Interviewer: The target is a transposase-like protein from Prosthecobacter, possibly a single domain of it: MPPPPRYSPAEKATLIAAARAQIRQGISRKEVAHRLGVNLASLSGWLRESTLNMLYPPAPPTMPRNRSA

The starting nanobody, numbered sequentially along its chain, is: DVQLVESGGGLVQPGGSLRLSCAASGRLSDLVLVGWFRQAPGKAREFVVAILGDVTIKDAVSLEGRFTISRDNAKNTVYLQINSLRPEDTAVYYCASSRRYRGPNAGGEDKYDYWGQGTLVTVSS

Here is the predicted structure of the unmutated complex.
Amino acid sequence: MPPPPRYSPAEKATLIAAARAQIRQGISRKEVAHRLGVNLASLSGWLRESTLNMLYPPAPPTMPRNRSA
Amino acid sequence: DVQLVESGGGLVQPGGSLRLSCAASGRLSDLVLVGWFRQAPGKAREFVVAILGDVTIKDAVSLEGRFTISRDNAKNTVYLQINSLRPEDTAVYYCASSRRYRGPNAGGEDKYDYWGQGTLVTVSS
Repeated sequence: MPPPPRYSPAEKATLIAAARAQIRQGISRKEVAHRLGVNLASLSGWLRESTLNMLYPPAPPTMPRNRSA
Repeated sequence: DVQLVESGGGLVQPGGSLRLSCAASGRLSDLVLVGWFRQAPGKAREFVVAILGDVTIKDAVSLEGRFTISRDNAKNTVYLQINSLRPEDTAVYYCASSRRYRGPNAGGEDKYDYWGQGTLVTVSS
């Protein structure tokens, strides 16, 4: 079997939320990455991507937009 | 190294509420992961709920919303609020923690380095 992704979307969201809370408390990104057991470069990328998606949300999925009232 | 002491267990009526406490001997803010487990008589110990930093991690036991974990770093204490108690909630409840999260499964006992001795919750039937 191919190796699974390292983190599911739900696990990634949990790690991002926990990281943001600790960074807000003044803990360095390096120490936060250490505590959460994640690669610092990955965490930094996830935080940047998460911020961009909040500021510039991706286009909504086309499927479950109900065409009728 | 870190000692965890649970308290607040006892005999309660069905439908009642109980708040368990887990006091840490060290600085609680250094324990990034704290979880509650329980072991009913004759059963394997099972994960209830955890907090990673300040983010709650739930599982099937805690998904009903009857279990709420909270962290008070100033008091060096983690709490478990149990509402709407049922006879099947009767168990020894354990607090567990770690300085580092070794994900992905926070419900794995192998993710926790420090364990309390447990506190007994008995829900009358």

Designer: Every structure and every effect on binding discussed here is computed rather than measured.

Interviewer: With the starting nanobody as the reference, what does Leu52Arg + Arg99Lys + Tyr101Arg do?

Designer: Predicted affinity falls sharply, and the model cannot place the mutant reliably. In the reference, CDR2's Leu52 rests against the target's Ala18 and Leu36, CDR3's Tyr101 lies against target Leu15 and Leu36, and binder Arg99 only grazes target Arg35. Two new charges on that hydrophobic patch are a plausible cause.

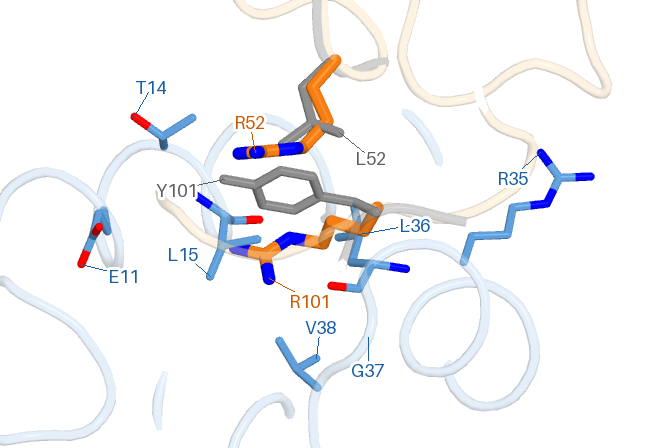
Tyr101Arg and Leu52Arg overlaid on the reference pose near target Leu15, Arg35 and Leu36, with old side chains gray, new ones orange and target residues blue. Dashes in these pictures mark polar contacts in a single prediction; the text goes by what most predictions agree on, which may be fewer bonds.

Interviewer: What about Asp30Ser + Tyr101Ile?

Designer: This mutant is much less likely to bind, by the model, and its position is uncertain. Asp30 in CDR1 forms a salt bridge with target Arg35, which neutral serine cannot keep. Isoleucine at 101 is hydrophobic but lacks tyrosine's reach and flat ring. Either loss could matter.

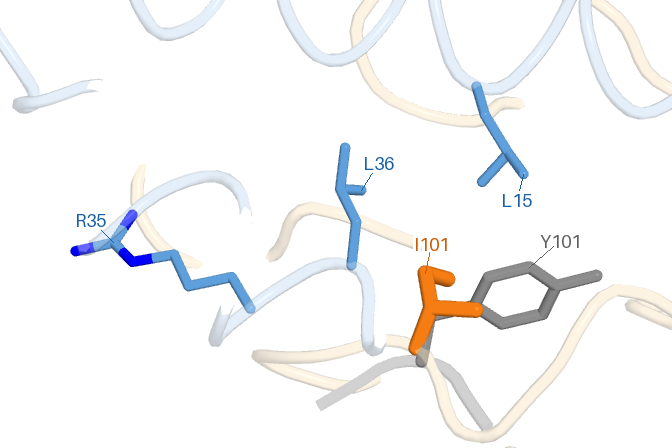
Tyr101Ile beside target Leu15, Arg35 and Leu36.

Interviewer: And Leu52Ile + Pro104Ile?

Designer: The modelled interaction gets weaker, with no dependable pose. Isoleucine branches closer to the backbone than leucine and may fit differently against target Ala18 and Leu36. Replacing Pro104, which touches target Glu11, may also loosen CDR3.

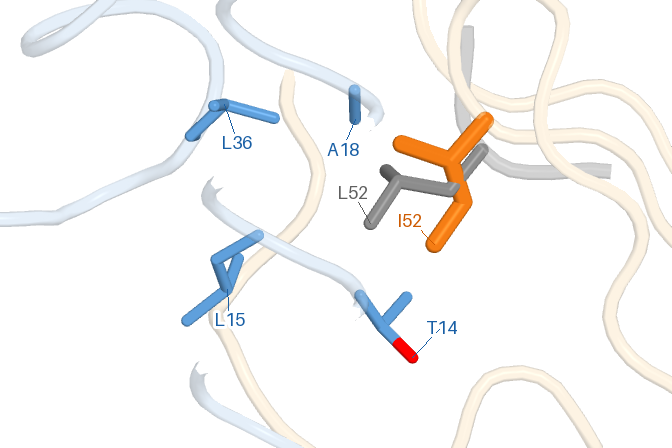
Leu52Ile among target Thr14, Leu15, Ala18 and Leu36.

Interviewer: How does Val55Phe + Arg99Leu + Arg100Gln fare?

Designer: It is predicted to diminish binding greatly, leaving no clear arrangement of the chains. Val55 in CDR2 sits against the target's helical Ala17 and Ala18, where a ring may be too bulky. CDR3 also loses two arginines, including Arg100, which contacts target His34, so the cause is unresolved.

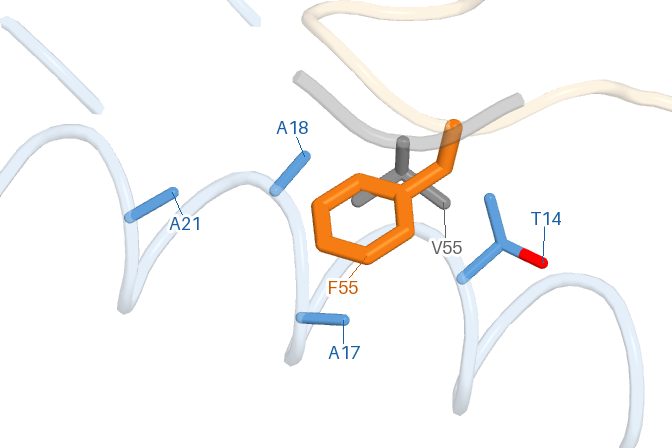
Val55Phe facing target Thr14, Ala17, Ala18 and Ala21.

Interviewer: What happens with Asp30Pro + Asp54Ser?

Designer: Predicted affinity is far lower, and the docking is doubtful. Proline removes the charge that pairs with target Arg35 and constrains CDR1's backbone. Asp54 in CDR2 only brushes target Ala21, so I suspect the lost salt bridge, though the pair cannot establish that.

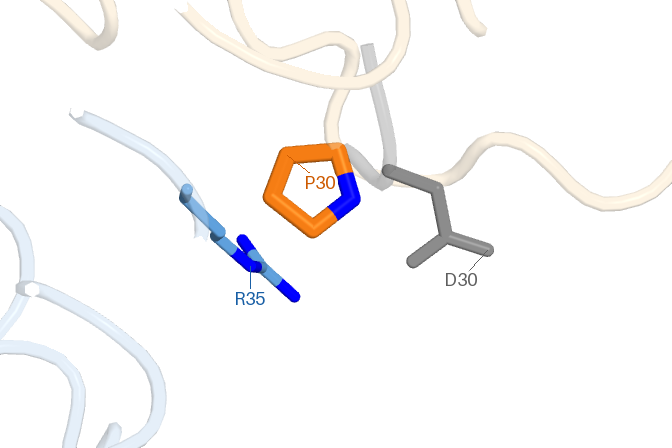
Asp30Pro overlaid on the reference pose beside target Arg35.

Interviewer: And Asp54Leu alone?

Designer: Predicted affinity decreases, and the model settles on no trustworthy pose. The faint contact with target Ala21 doesn't explain this. Aspartate may support the CDR2 turn or suit an exposed position better than leucine, which also casts doubt on blaming Asp30Pro alone.

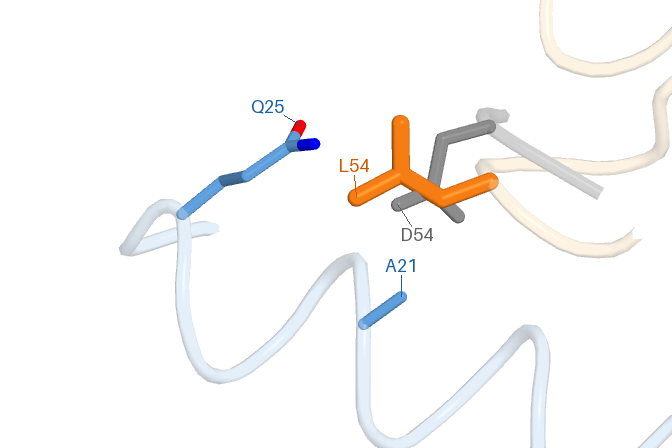
Asp54Leu near target Ala21 and Gln25.

Interviewer: What does Leu52His do?

Designer: The modelled interaction gets much weaker, with no reliable placement. This single substitution shows that position 52 is sensitive in its own right. A polar, rigid ring probably fits poorly where leucine meets the nonpolar target residues Ala18 and Leu36.

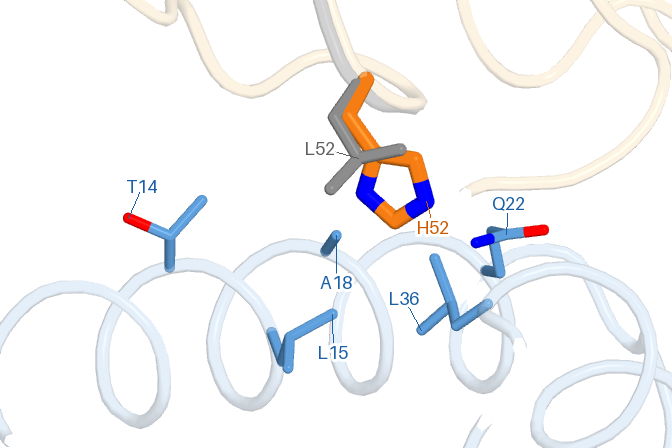
Leu52His overlaid on the reference pose near target Leu15, Ala18 and Leu36.

Interviewer: How about Leu52Ala + Tyr101Phe?

Designer: By the model, binding becomes far less likely, and the complex is poorly defined. Alanine is probably too short to reach both Ala18 and Leu36 on the target. Phenylalanine keeps the ring at 101 but drops the hydroxyl, and I cannot separate the two effects.

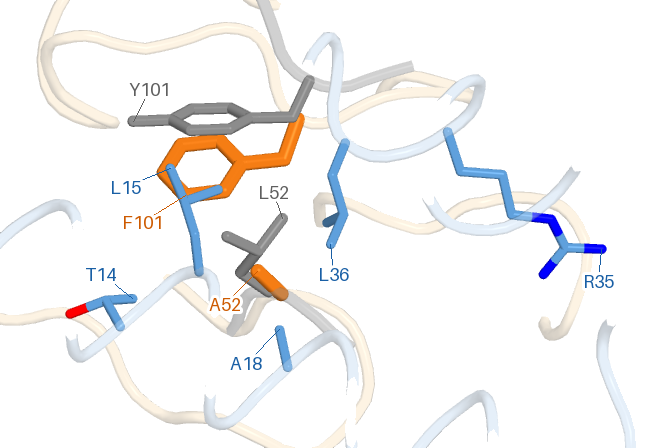
Tyr101Phe and Leu52Ala overlaid on the reference pose near target Leu15, Ala18 and Leu36.

Interviewer: What comes of Ser29Asp + Arg100Thr?

Designer: Predicted affinity increases, and this mutant becomes the reference. Position 29 in CDR1 keeps its backbone hydrogen bond to target Arg35, now with a negative charge nearby. Thr100 touches both His34 and Arg35 on the target, where arginine touched His34. Better charge complementarity might contribute, but neither substitution can be credited alone.

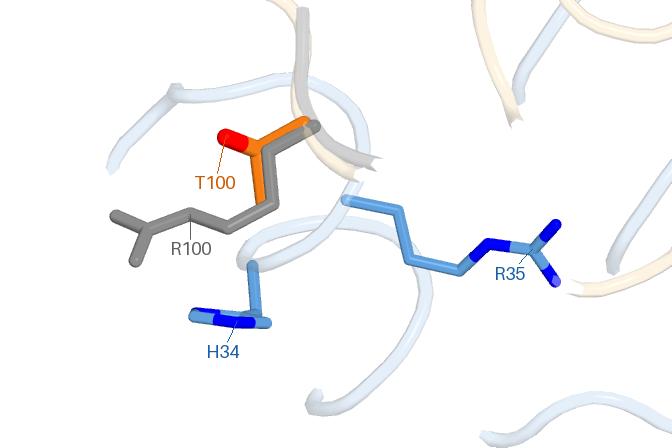
Arg100Thr beside target His34 and Arg35.

Interviewer: From there, what about Gly53Gln + Arg99Gly + Thr100Leu?

Designer: Predicted affinity drops steeply, and no convincing pose emerges. Gly53 in CDR2 and Arg99 have only glancing contacts, with target Gln22 and Arg35 respectively. Glycine at 99 could make CDR3 too flexible, or leucine could fit badly against target His34 and Arg35.

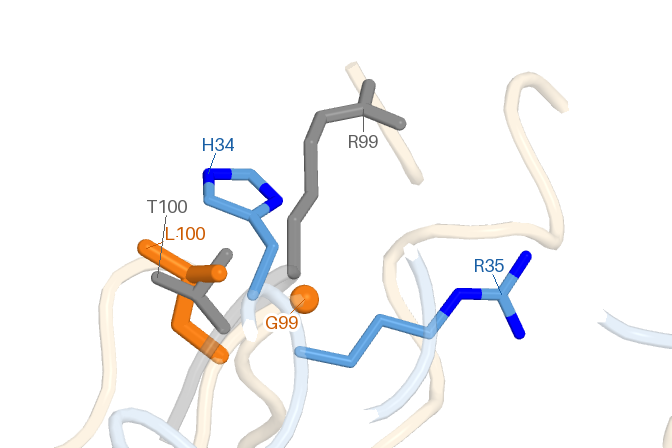
Thr100Leu and Arg99Gly near target His34 and Arg35.

Interviewer: And Asp29Ala + Gly53Tyr + Ala106Thr?

Designer: The combination is predicted to boost binding, so it becomes the reference. Tyr53 lies against target Ala21 and Gln22, covering helix surface that glycine hardly reached. Ala29 keeps the backbone hydrogen bond to target Arg35, and CDR3's position 106 has no lasting target contact before or after.

Elsewhere, Asp30's salt bridge to target Arg35, absent in the previous reference, returns. Asp54 loses a hydrogen bond it had there to target Gln25, and Thr100 loses touch with target His34. The new ring is a plausible contributor, although it is not isolated.

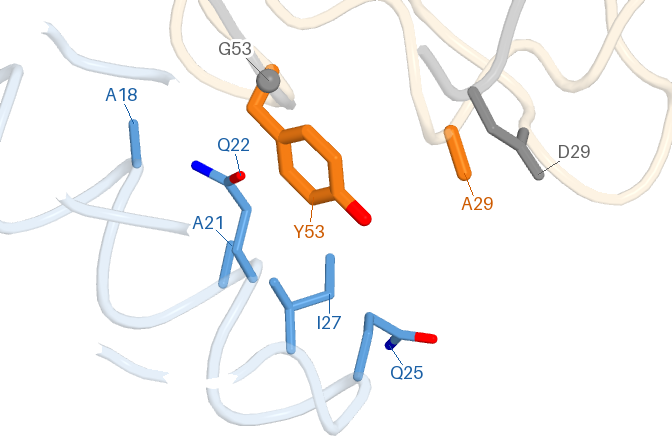
Gly53Tyr and Asp29Ala, with target Ala18, Ala21, Gln22, Gln25 and Ile27.

Interviewer: What does Arg102Lys do?

Designer: Predicted affinity is essentially unchanged, and the reference stays. Neither side chain at this CDR3 position makes a consistent contact with the target, and the positive charge is preserved.

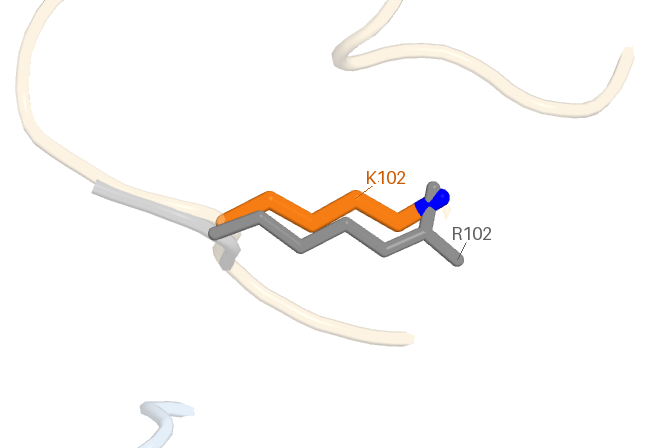
Arg102Lys, with no target residue close enough to be drawn.

Interviewer: How does Ala29Ser + Tyr53Gly + Thr100Ile fare?

Designer: The modelled interaction weakens greatly. Ser29 retains the backbone hydrogen bond to target Arg35, and Ile100 reaches target His34 as well as Arg35. Gly53, however, gives up tyrosine's contacts with target Ala21 and Gln22. That is the visible loss, so it likely contributes.

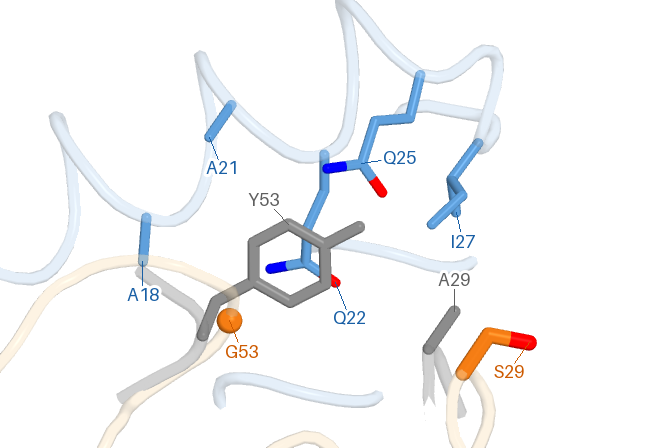
Tyr53Gly and Ala29Ser, with target Ala18, Ala21, Gln22, Gln25 and Ile27.

Interviewer: What about Thr100Arg?

Designer: Predicted affinity is higher, making this the new reference. Threonine was touching target Arg35, whereas the restored arginine lies against target His34, which its long side chain may cover better. This suggests that the earlier gain with Ser29Asp + Arg100Thr came from position 29, or depended on the surrounding sequence.

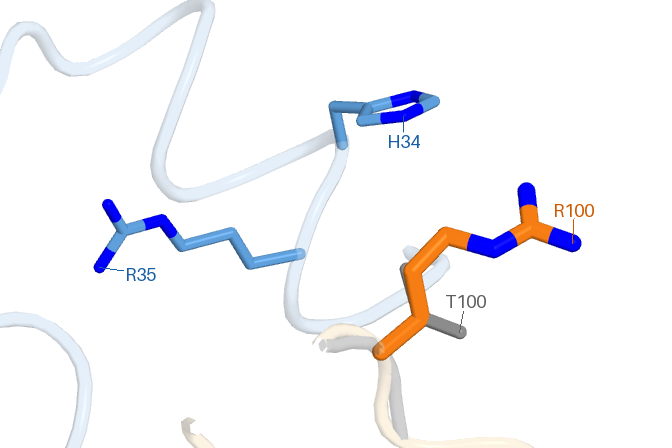
Thr100Arg beside target His34 and Arg35.

Interviewer: And Tyr53Gly + Tyr101Phe?

Designer: The pair is predicted to diminish binding severely, and the pose becomes uncertain. Glycine removes the ring against target Ala21 and Gln22. In this reference Tyr101 also hydrogen-bonds to target Glu11, which phenylalanine's side chain cannot do. Both losses may count.

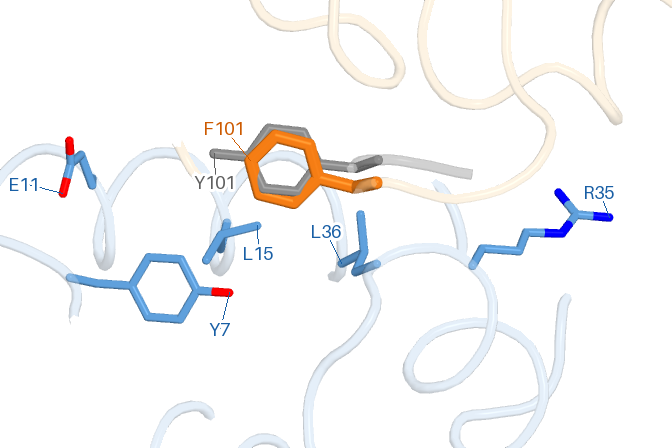
Tyr101Phe near target Tyr7, Glu11, Leu15, Arg35 and Leu36.

Interviewer: What happens with Tyr53Asp + Arg100Lys + Tyr101Lys?

Designer: This mutant is far less likely to bind, by the model, which finds no credible placement. Charged side chains replace both aromatic rings, probably sacrificing their fit against target Ala21, Gln22, Leu15 and Leu36. Whether lysine at 100 could preserve the contact with target His34 remains unknown.

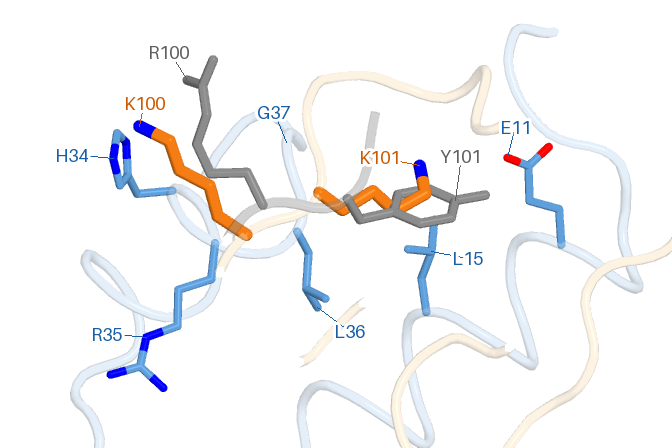
Tyr101Lys and Arg100Lys near target Glu11, Leu15, His34, Arg35 and Leu36.

Interviewer: What does Leu52Tyr do?

Designer: Predicted affinity decreases sharply, without a dependable pose. Tyrosine is probably too large for the space leucine fills between target Ala18 and Leu36. Together with the histidine result, this suggests the site is selective for shape as well as hydrophobicity.

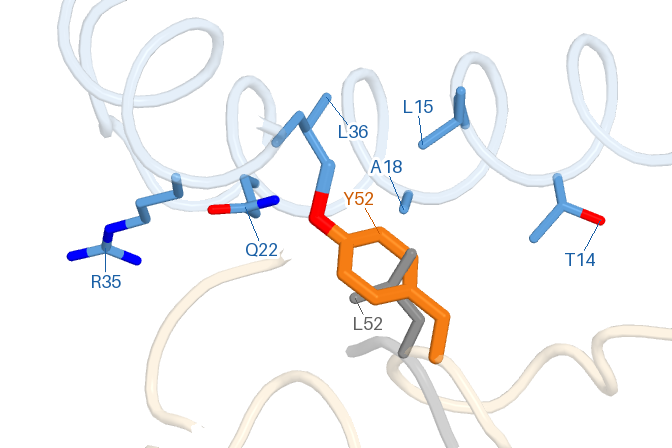
Leu52Tyr near target Thr14, Leu15, Ala18, Gln22, Arg35 and Leu36.

Interviewer: Which design is best overall?

Designer: The reference obtained with Thr100Arg, which differs from the start by Ser29Ala + Gly53Tyr + Ala106Thr. Its predicted affinity is far higher than the starting nanobody's, and its interface is modelled with confidence.

Its sequence is: DVQLVESGGGLVQPGGSLRLSCAASGRLADLVLVGWFRQAPGKAREFVVAILYDVTIKDAVSLEGRFTISRDNAKNTVYLQINSLRPEDTAVYYCASSRRYRGPNTGGEDKYDYWGQGTLVTVSS

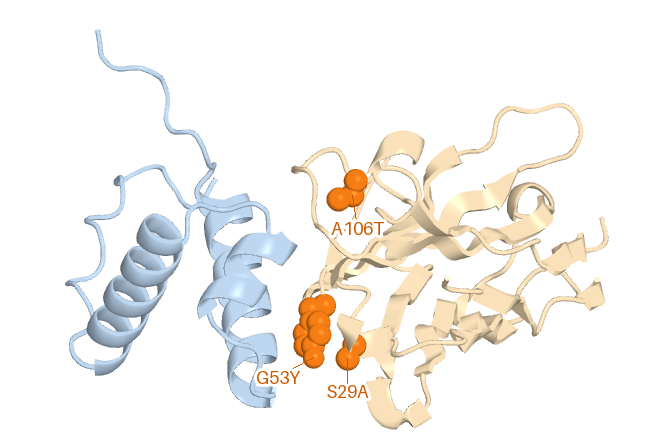
The whole final complex, with the target pale blue, the binder pale orange and side chains that differ from the start as orange spheres.

Interviewer: What does this target want from a binder?

Designer: The predictions favor closely fitting hydrophobic side chains on its helices: binder Leu52 against target Ala18 and Leu36, compact Val55 against Thr14, Ala17 and Ala18, and aromatic Tyr53 over Ala21 and Gln22. Binder Tyr101 serves several purposes, with its ring on target Leu15 and Leu36, its hydroxyl suited to Glu11, and its backbone hydrogen-bonded to that of Arg35.

Around that core, they favor acidic Asp30 for target Arg35, long Arg100 for His34 and Pro104 beside Glu11. Binder position 29 bonds through its backbone and accepts several small side chains, while 102 tolerates lysine. Avoid rings at 52, leucine at 54 and, probably, charges on the hydrophobic patch. Replacing Asp30, Val55, Tyr101 or Pro104, or removing Tyr53, also looks risky, though that evidence comes only from combined substitutions.